Designing a nanobody against ribosomal RNA small subunit methyltransferase G

The target is ribosomal RNA small subunit methyltransferase G from Prochlorococcus marinus. The site lies near its C-terminus and comprises a helix, a strand and neighbouring loops. Every structure and outcome here comes from computation, not from measurement.

Target sequence: MSNQACFSNPGPELWNALGWHPSSEQLEQMIALQALLRQWNARVNLTRLVEGGDYWIMQVFDSLWPLQSELQNAQQPRRCIDIGSGGGFPGLVLAIALPGARITLVDSVGRKTAALKAMAAKLGLTSRVTVRSERAEFTGQDPCCRGLFDLAMARAVSTAPVVAEYLVPLLKPSGEALLFRGHWSPNDAKDLAKALRLLQADLIKMERRELPDNRGVRHQLRLRATLPCPATFPRPIGVPAKNPLGS

Starting nanobody: QVQLQESGGGLVQPGGSLRLSCAASGDTFSKIDMGWYRQAPGHQRELVAVKFSDGSTYYTESVKGRFTISRDNARKMVYLQMNSLKPEDTAVYYCNAKLVDEDSLYARYKNYWGQGTQVTVSS

This is the structural model for those sequences.
């Protein structure tokens, strides 16, 4: 599919709101990613958020706004993992925005992971992006992944206690987990706190952001391990979702 | 500050029972989550059971139905009743306390550990 010149790039106001500006090469990669999503959506239901503000705000901006310190040190080597990556968000945007990062994308749906591999190849990212087709519970018990990540992320996967069980086991001692949330309430915070005490982790930051153009409110949570995550976590496939920690 | 002292470990035959005790000293026993962890030689310390301050419990899958955690707030004691013991339960068992810092914005907590008590299950 050819790159269509009729699509306009986002104006500087988007990047000003983010507090970060892509290079020309990074912007071209983000435009190319948009085109690849259109192509793959015809075969695989990756995401409906592919045009205009649905893409540039709900996918690109939303992936990056929690990552200010990382964006200010974009060349720093980091090992990152995106659980439930779907159409590649936040993971592919991070691969573009953070040249120093090596990104693992995980999704249990084989057609989605096939699309992710193809898109990463077309974007020239295969040296830094690895795709795994498996459940997060398996990944968190795999010695090739467990305890090895500087940054572990998930967006739109499950409730916060369940996501914390998926992500915390993946963290190296100084690593952080990022939970992308839409809604966040005091009851959600209570449930998460009990789960974190079992996982031996802390909530170290909660940040609320209104997306540009009245596209809704988002919450980002950062977790850090305080002690090694108990070896029993993540529990076997399906158990975290069925019996969330702290409930 | 919380100080923890375990007792009740020992030798037992498979199928036997032991009751571990942990005496807590310090300010706010009723605001503390109390738990038991265990570590076998060459293995990572693993979670066994937690009795949360709100009365709810967690048990790791391998001990469900065999172990019971309980607490006595008046005596500042936590217990682990271990029934139907198996050789794979052999480990040093550690009492753990997690004191929630209610002044922190995110309800952070501090960990306190006992020195451990040996449980050996041998035929």

Numbering is sequential along each chain, rather than by an antibody scheme. Residues numbered 184 and above are the target's, and all others named here are the binder's. Each variant is built from and compared with the best design so far, called the template.

1. What happens with D33->F in CDR1 and Y106->L and Y109->L in CDR3? The variant is far less likely to bind, by the model, and has no reliable placement. D33 formed a salt bridge with the target's R197, while the tyrosines lay along the strand and hydrogen-bonded to the backbone of M206 and A201. The new side chains can make none of these bonds, though the blame cannot be divided.

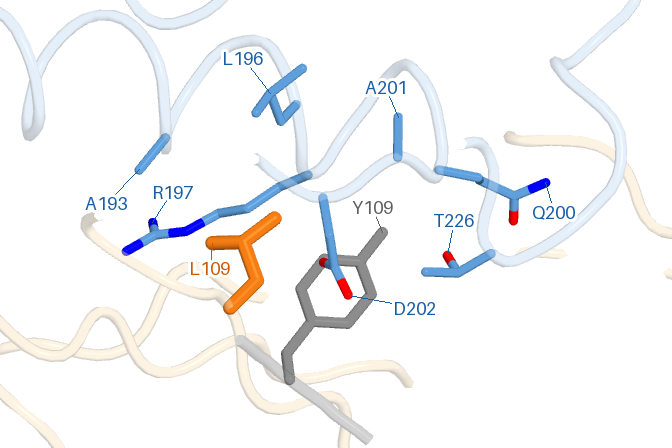
Y109->L near target R197, A201 and T226, with the old side chain gray, the new one orange and target residues blue. Dashes in these pictures mark polar contacts in a single prediction; the discussion ignores those that don't recur across predictions.

2. How do D33->G and the CDR3 edit V100->T fare? The modelled interface deteriorates sharply, leaving the binding geometry uncertain. Both original residues touched R197. Glycine removes the complementary charge and threonine makes a greasy contact more polar, so either could matter.

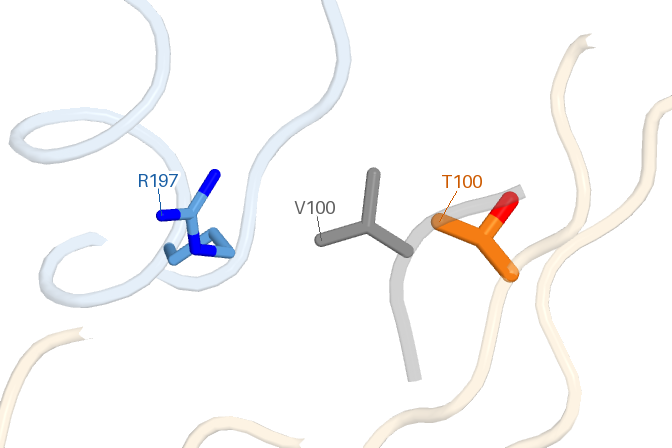
V100->T beside target R197.

3. What does L105->S do in CDR3? It is predicted to strengthen binding, and this variant becomes the template. Leucine had no lasting contact, whereas serine pairs its backbone with that of M206. A107 also gains a backbone bond to L203, and E102 a salt bridge to R197, although Y106 slips off L203 and I204. The small polar residue probably lets the loop settle along the target's strand.

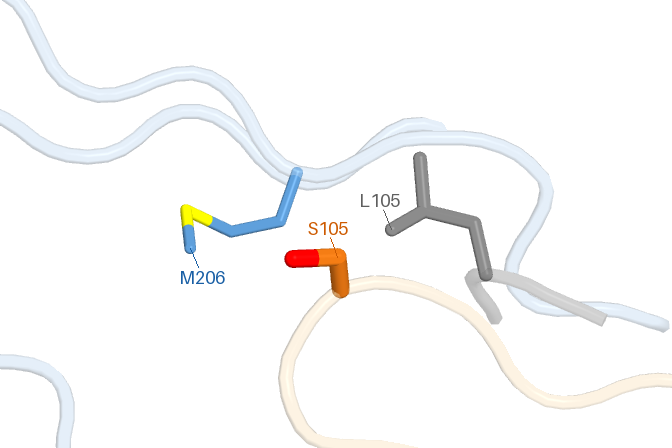
L105->S beside target M206.

4. And K98->A, A107->I and N111->R, all in CDR3? Together they are predicted to be advantageous and are carried forward. Alanine at 107 reached only A193 with its side chain, but isoleucine fills a hydrophobic patch of A189, L192, A193, L196 and L203 while keeping the backbone bond. A98 still touches R197, without lysine's like charge. Position 111 leaves L227 to rest against Q200 and bond to the backbone of R197. Any of these may outweigh the loss of E102's salt bridge.

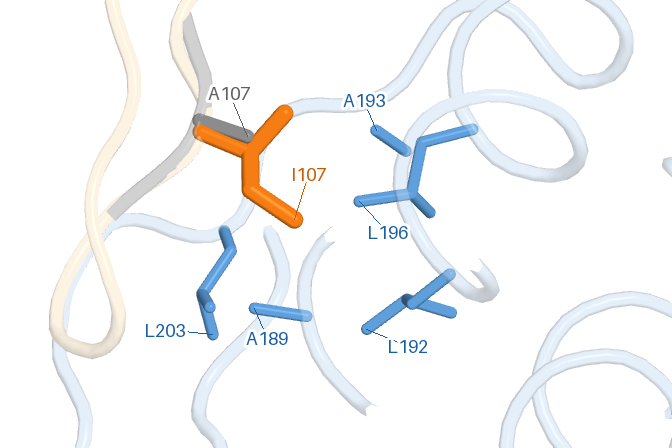
A107->I among target A189, L192, A193, L196 and L203.

5. What about S56->G in CDR2 with K110->T in CDR3? The pair is predicted to be tolerated, with no real change, and the template stays. Serine's hydrogen bond to K194 disappears, framework Y37 gains one to Q200, and position 110 has no persistent partner either way. The serine bond appears dispensable here.

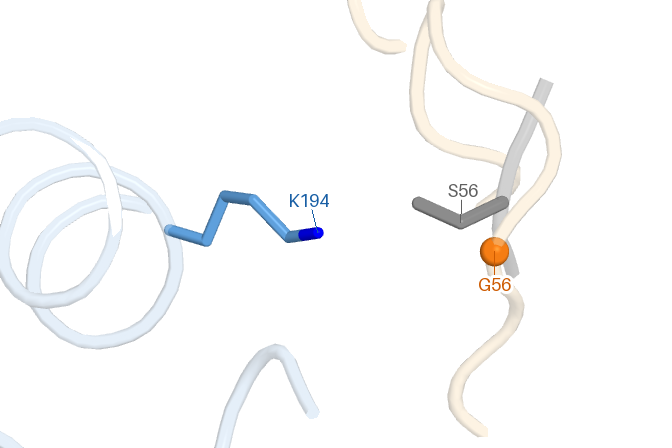
S56->G beside target K194.

6. How does CDR3 respond to S105->P and I107->G? They are predicted to weaken binding greatly. Both positions lose their backbone bonds to the strand, and glycine vacates the hydrophobic patch. Proline has no amide hydrogen to donate and glycine adds flexibility, so both could unsettle the pairing.

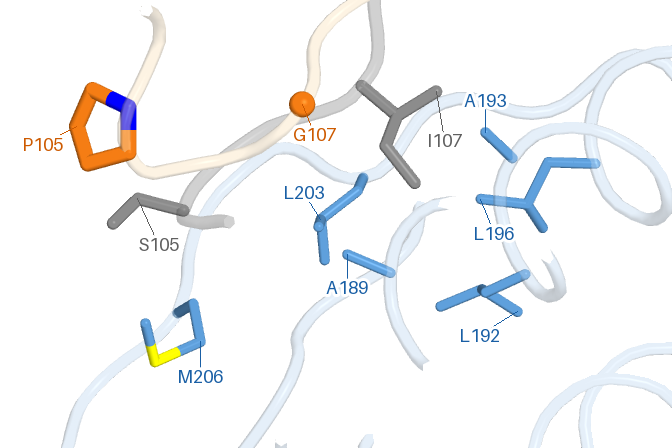
I107->G and S105->P with target A189, L192, A193, L196, L203 and M206.

7. What follows from F52->D in CDR2, plus Y106->M and Y109->W? This variant is inferior by the score. F52 lay across K194, R197 and L198, whereas aspartate only grazes K194. Tryptophan keeps most of tyrosine's contacts except a hydrogen bond to R197, and position 106 remains marginal. Framework L47 also loses L198, P230 and F233, which suggests that the hydrophobic side of the interface has loosened.

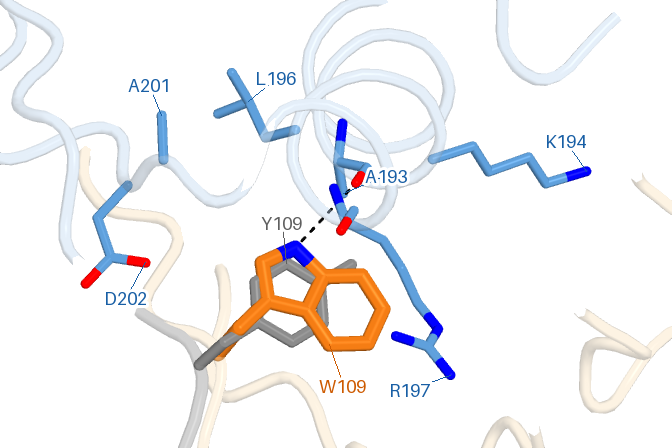
Y109->W near target A193, L196, R197 and D202.

8. What comes of F52->M and A98->L? The modelled interface deteriorates greatly. Methionine retains K194 and L198 but not R197, which leucine touches as alanine did. L47 loses P230, and Y58 in CDR2 loses L245. A flexible chain may replace a flat ring poorly, or the larger leucine may crowd R197.

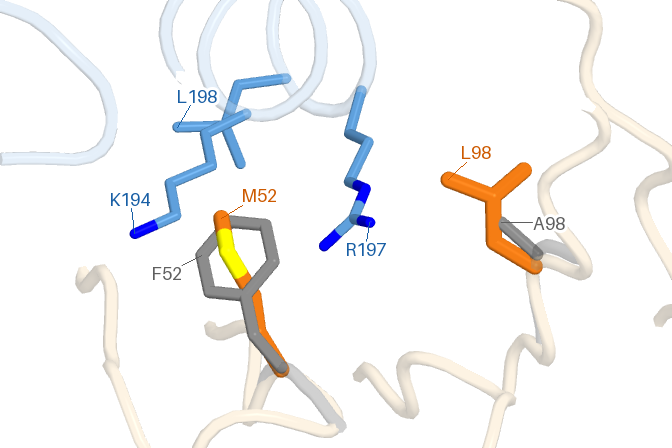
F52->M and A98->L with target K194, R197 and L198.

9. Where do D33->N, D54->G and D103->S lead? Binding becomes much less likely, by the model, which cannot place the nanobody with confidence. D33 paired with R197 and CDR2's D54 with K194, while CDR3's D103 only brushed A189. Removing the acids that face this basic helix is a plausible cause.

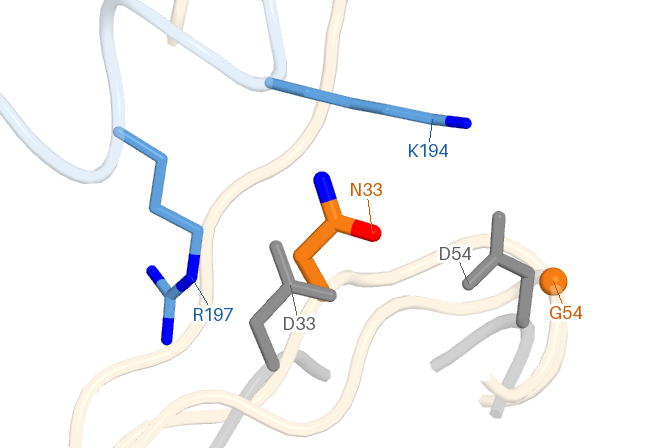
D33->N and D54->G near target K194 and R197.

10. What is the effect of Y58->F, I107->W and R108->K? They are predicted to be severely damaging. Yet F58 still meets L198, F233 and L245, W107 covers the same patch as isoleucine, and K108 skims D202 as arginine did. L47 loses L198, and S104 loses its backbone bond to W184. Tryptophan's bulk may displace the loop, but the contacts explain little of the drop.

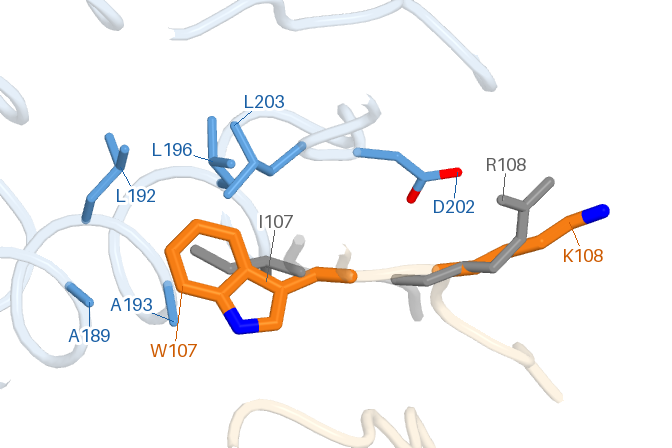
I107->W and R108->K near target L192, L196, D202 and L203.

11. What does R108->G do alone? It is predicted to weaken binding substantially. Both residues make only faint contact with D202, but neighbouring Y109 loses its backbone bond to that residue. Glycine may leave this stretch too flexible, and it also removes a positive charge near an acid.

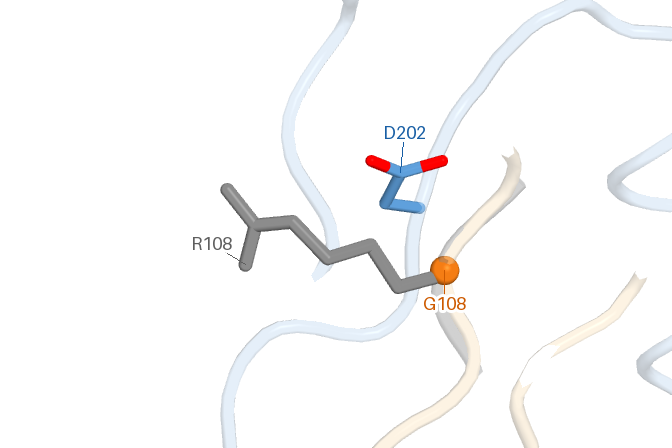
R108->G beside target D202.

12. Now, what of I107->A, R108->D and R111->Q? The variant is far inferior by the score, with no dependable bound arrangement. Alanine offers the hydrophobic patch less, aspartate brings a like charge toward D202, and glutamine shortens the side chain that reached R197 and Q200. Earlier templates bound in the model with A107, so that edit alone seems an incomplete explanation.

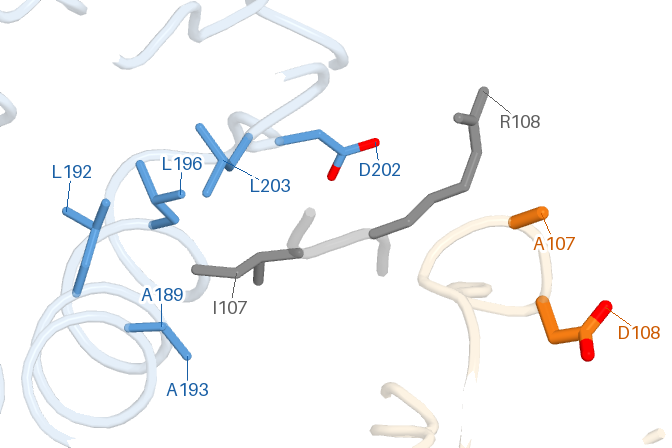
I107->A and R108->D near target L192, L196, D202 and L203.

13. How does F52->D behave by itself? It is predicted to be highly damaging, and the binder's position becomes uncertain. A short, charged group presumably cannot replace a ring covering L198 and the hydrocarbon stems of K194 and R197. The contacts do not reveal why variant 7, which included this edit, suffered less.

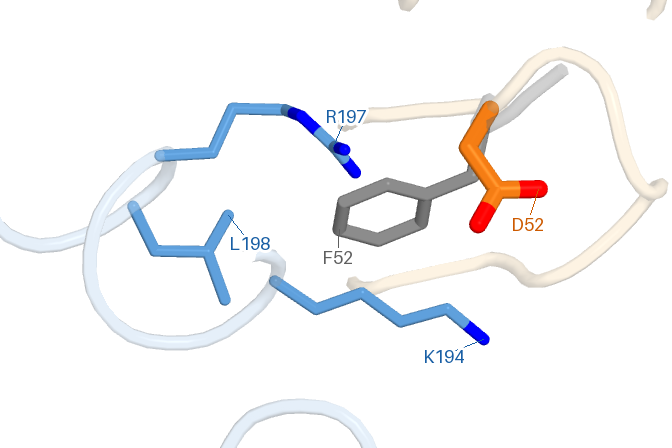
F52->D beside target K194, R197 and L198.

14. And S105->P by itself? The modelled interface deteriorates. The backbone bonds from 105 to M206 and from S104 to W184 vanish, and Y106's new contacts with I204 and K205 do not compensate. The loss is smaller than in variant 6, suggesting that I107->G did additional harm there.

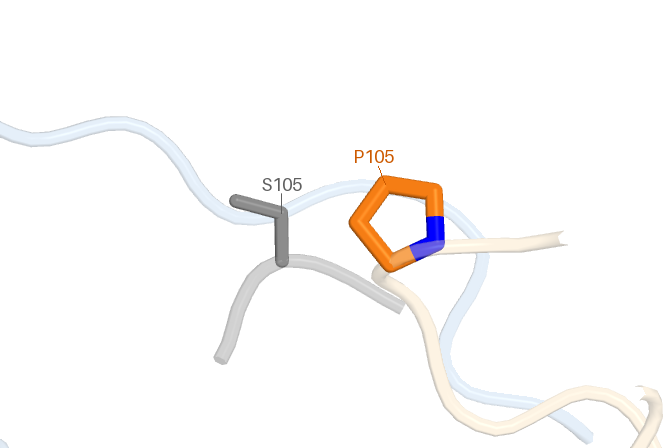
S105->P in the binder.

15. What results from I32->L in CDR1 with Y109->F? The variant is more likely to bind, by the model, and becomes the template. Position 32 has no regular target contact before or after. Phenylalanine stays against L196 and R197 but lacks tyrosine's hydrogen bonds to A193, R197 and D202. A nonpolar ring may suit this spot, or L32 may help indirectly, but the contacts do not account for the gain.

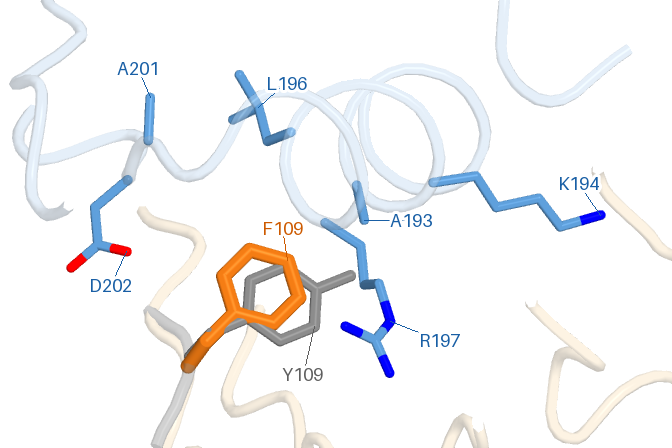
Y109->F near target A193, L196, R197 and D202.

16. What do F52->Y, F109->N and R111->E bring? They are predicted to weaken binding drastically, and no trustworthy complex emerges. Tyrosine adds a hydroxyl near L198, and asparagine replaces the ring on L196. Glutamate relieves a like-charge pairing with R197 but cannot donate arginine's side-chain hydrogen bonds. Their separate effects are unknown.

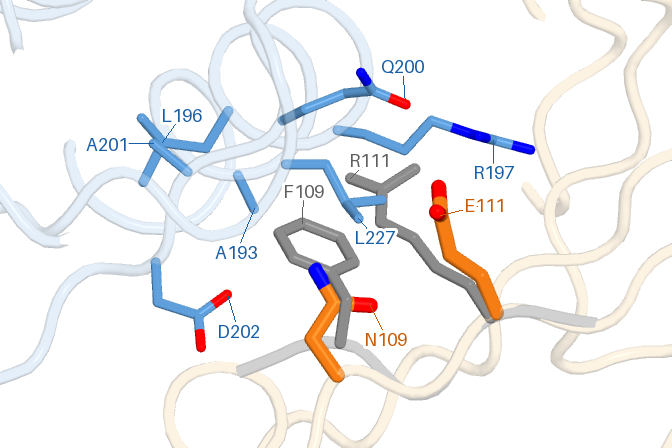
F109->N and R111->E near target L196, R197 and Q200.

17. What happens with G35->A in CDR1, Y106->D and F109->L? This variant is much inferior by the score. Positions 35 and 106 remain only loosely engaged, while leucine merely brushes L196 and R197, where the ring sat firmly. Y37 loses a hydrogen bond to R197, and L47 leaves P230 and F233, suggesting a shift of the whole binder.

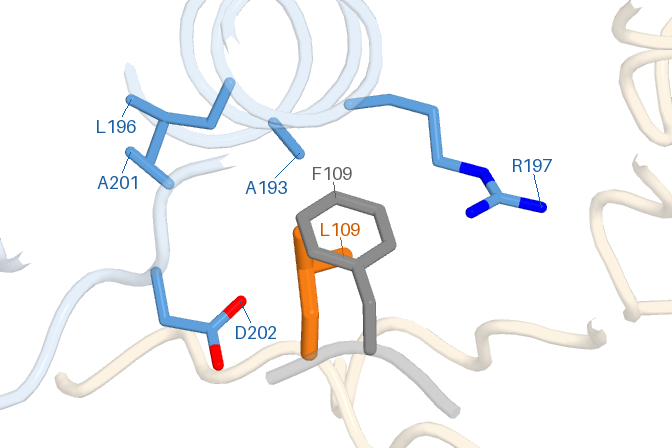
F109->L near target A193, L196 and R197.

The best design is variant 15, which carries I32->L, K98->A, L105->S, A107->I, Y109->F and N111->R. It has a confidently modelled interface and is predicted to bind far better than the start.

Final nanobody: QVQLQESGGGLVQPGGSLRLSCAASGDTFSKLDMGWYRQAPGHQRELVAVKFSDGSTYYTESVKGRFTISRDNARKMVYLQMNSLKPEDTAVYYCNAALVDEDSSYIRFKRYWGQGTQVTVSS

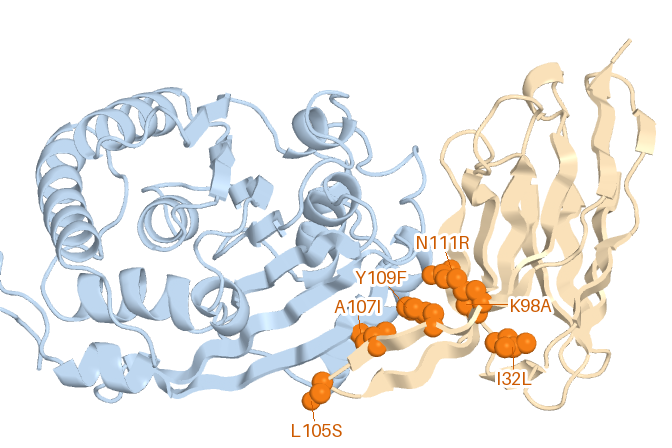
The final complex, with the target pale blue, the binder pale orange and side chains that differ from the start as orange spheres.

What does this target want from a binder? The predictions favor a CDR3 that pairs with its strand, with a small serine at 105 against M206 and a branched hydrophobic residue at 107 between helix and strand. They favor aromatic rings at 52 and 109 around R197, with L47, V50 and Y58 covering L198 and the nearby loop. They also favor keeping D33 and D54 facing the basic helix, a small residue at 98, and arginines at 108 and 111.

The clearest things to avoid, each predicted to be damaging alone, are aspartate at 52, proline at 105 and glycine at 108. Removing D33, shrinking or enlarging I107, and losing the ring at 109 also look unfavorable, though these appear only in combination with other edits.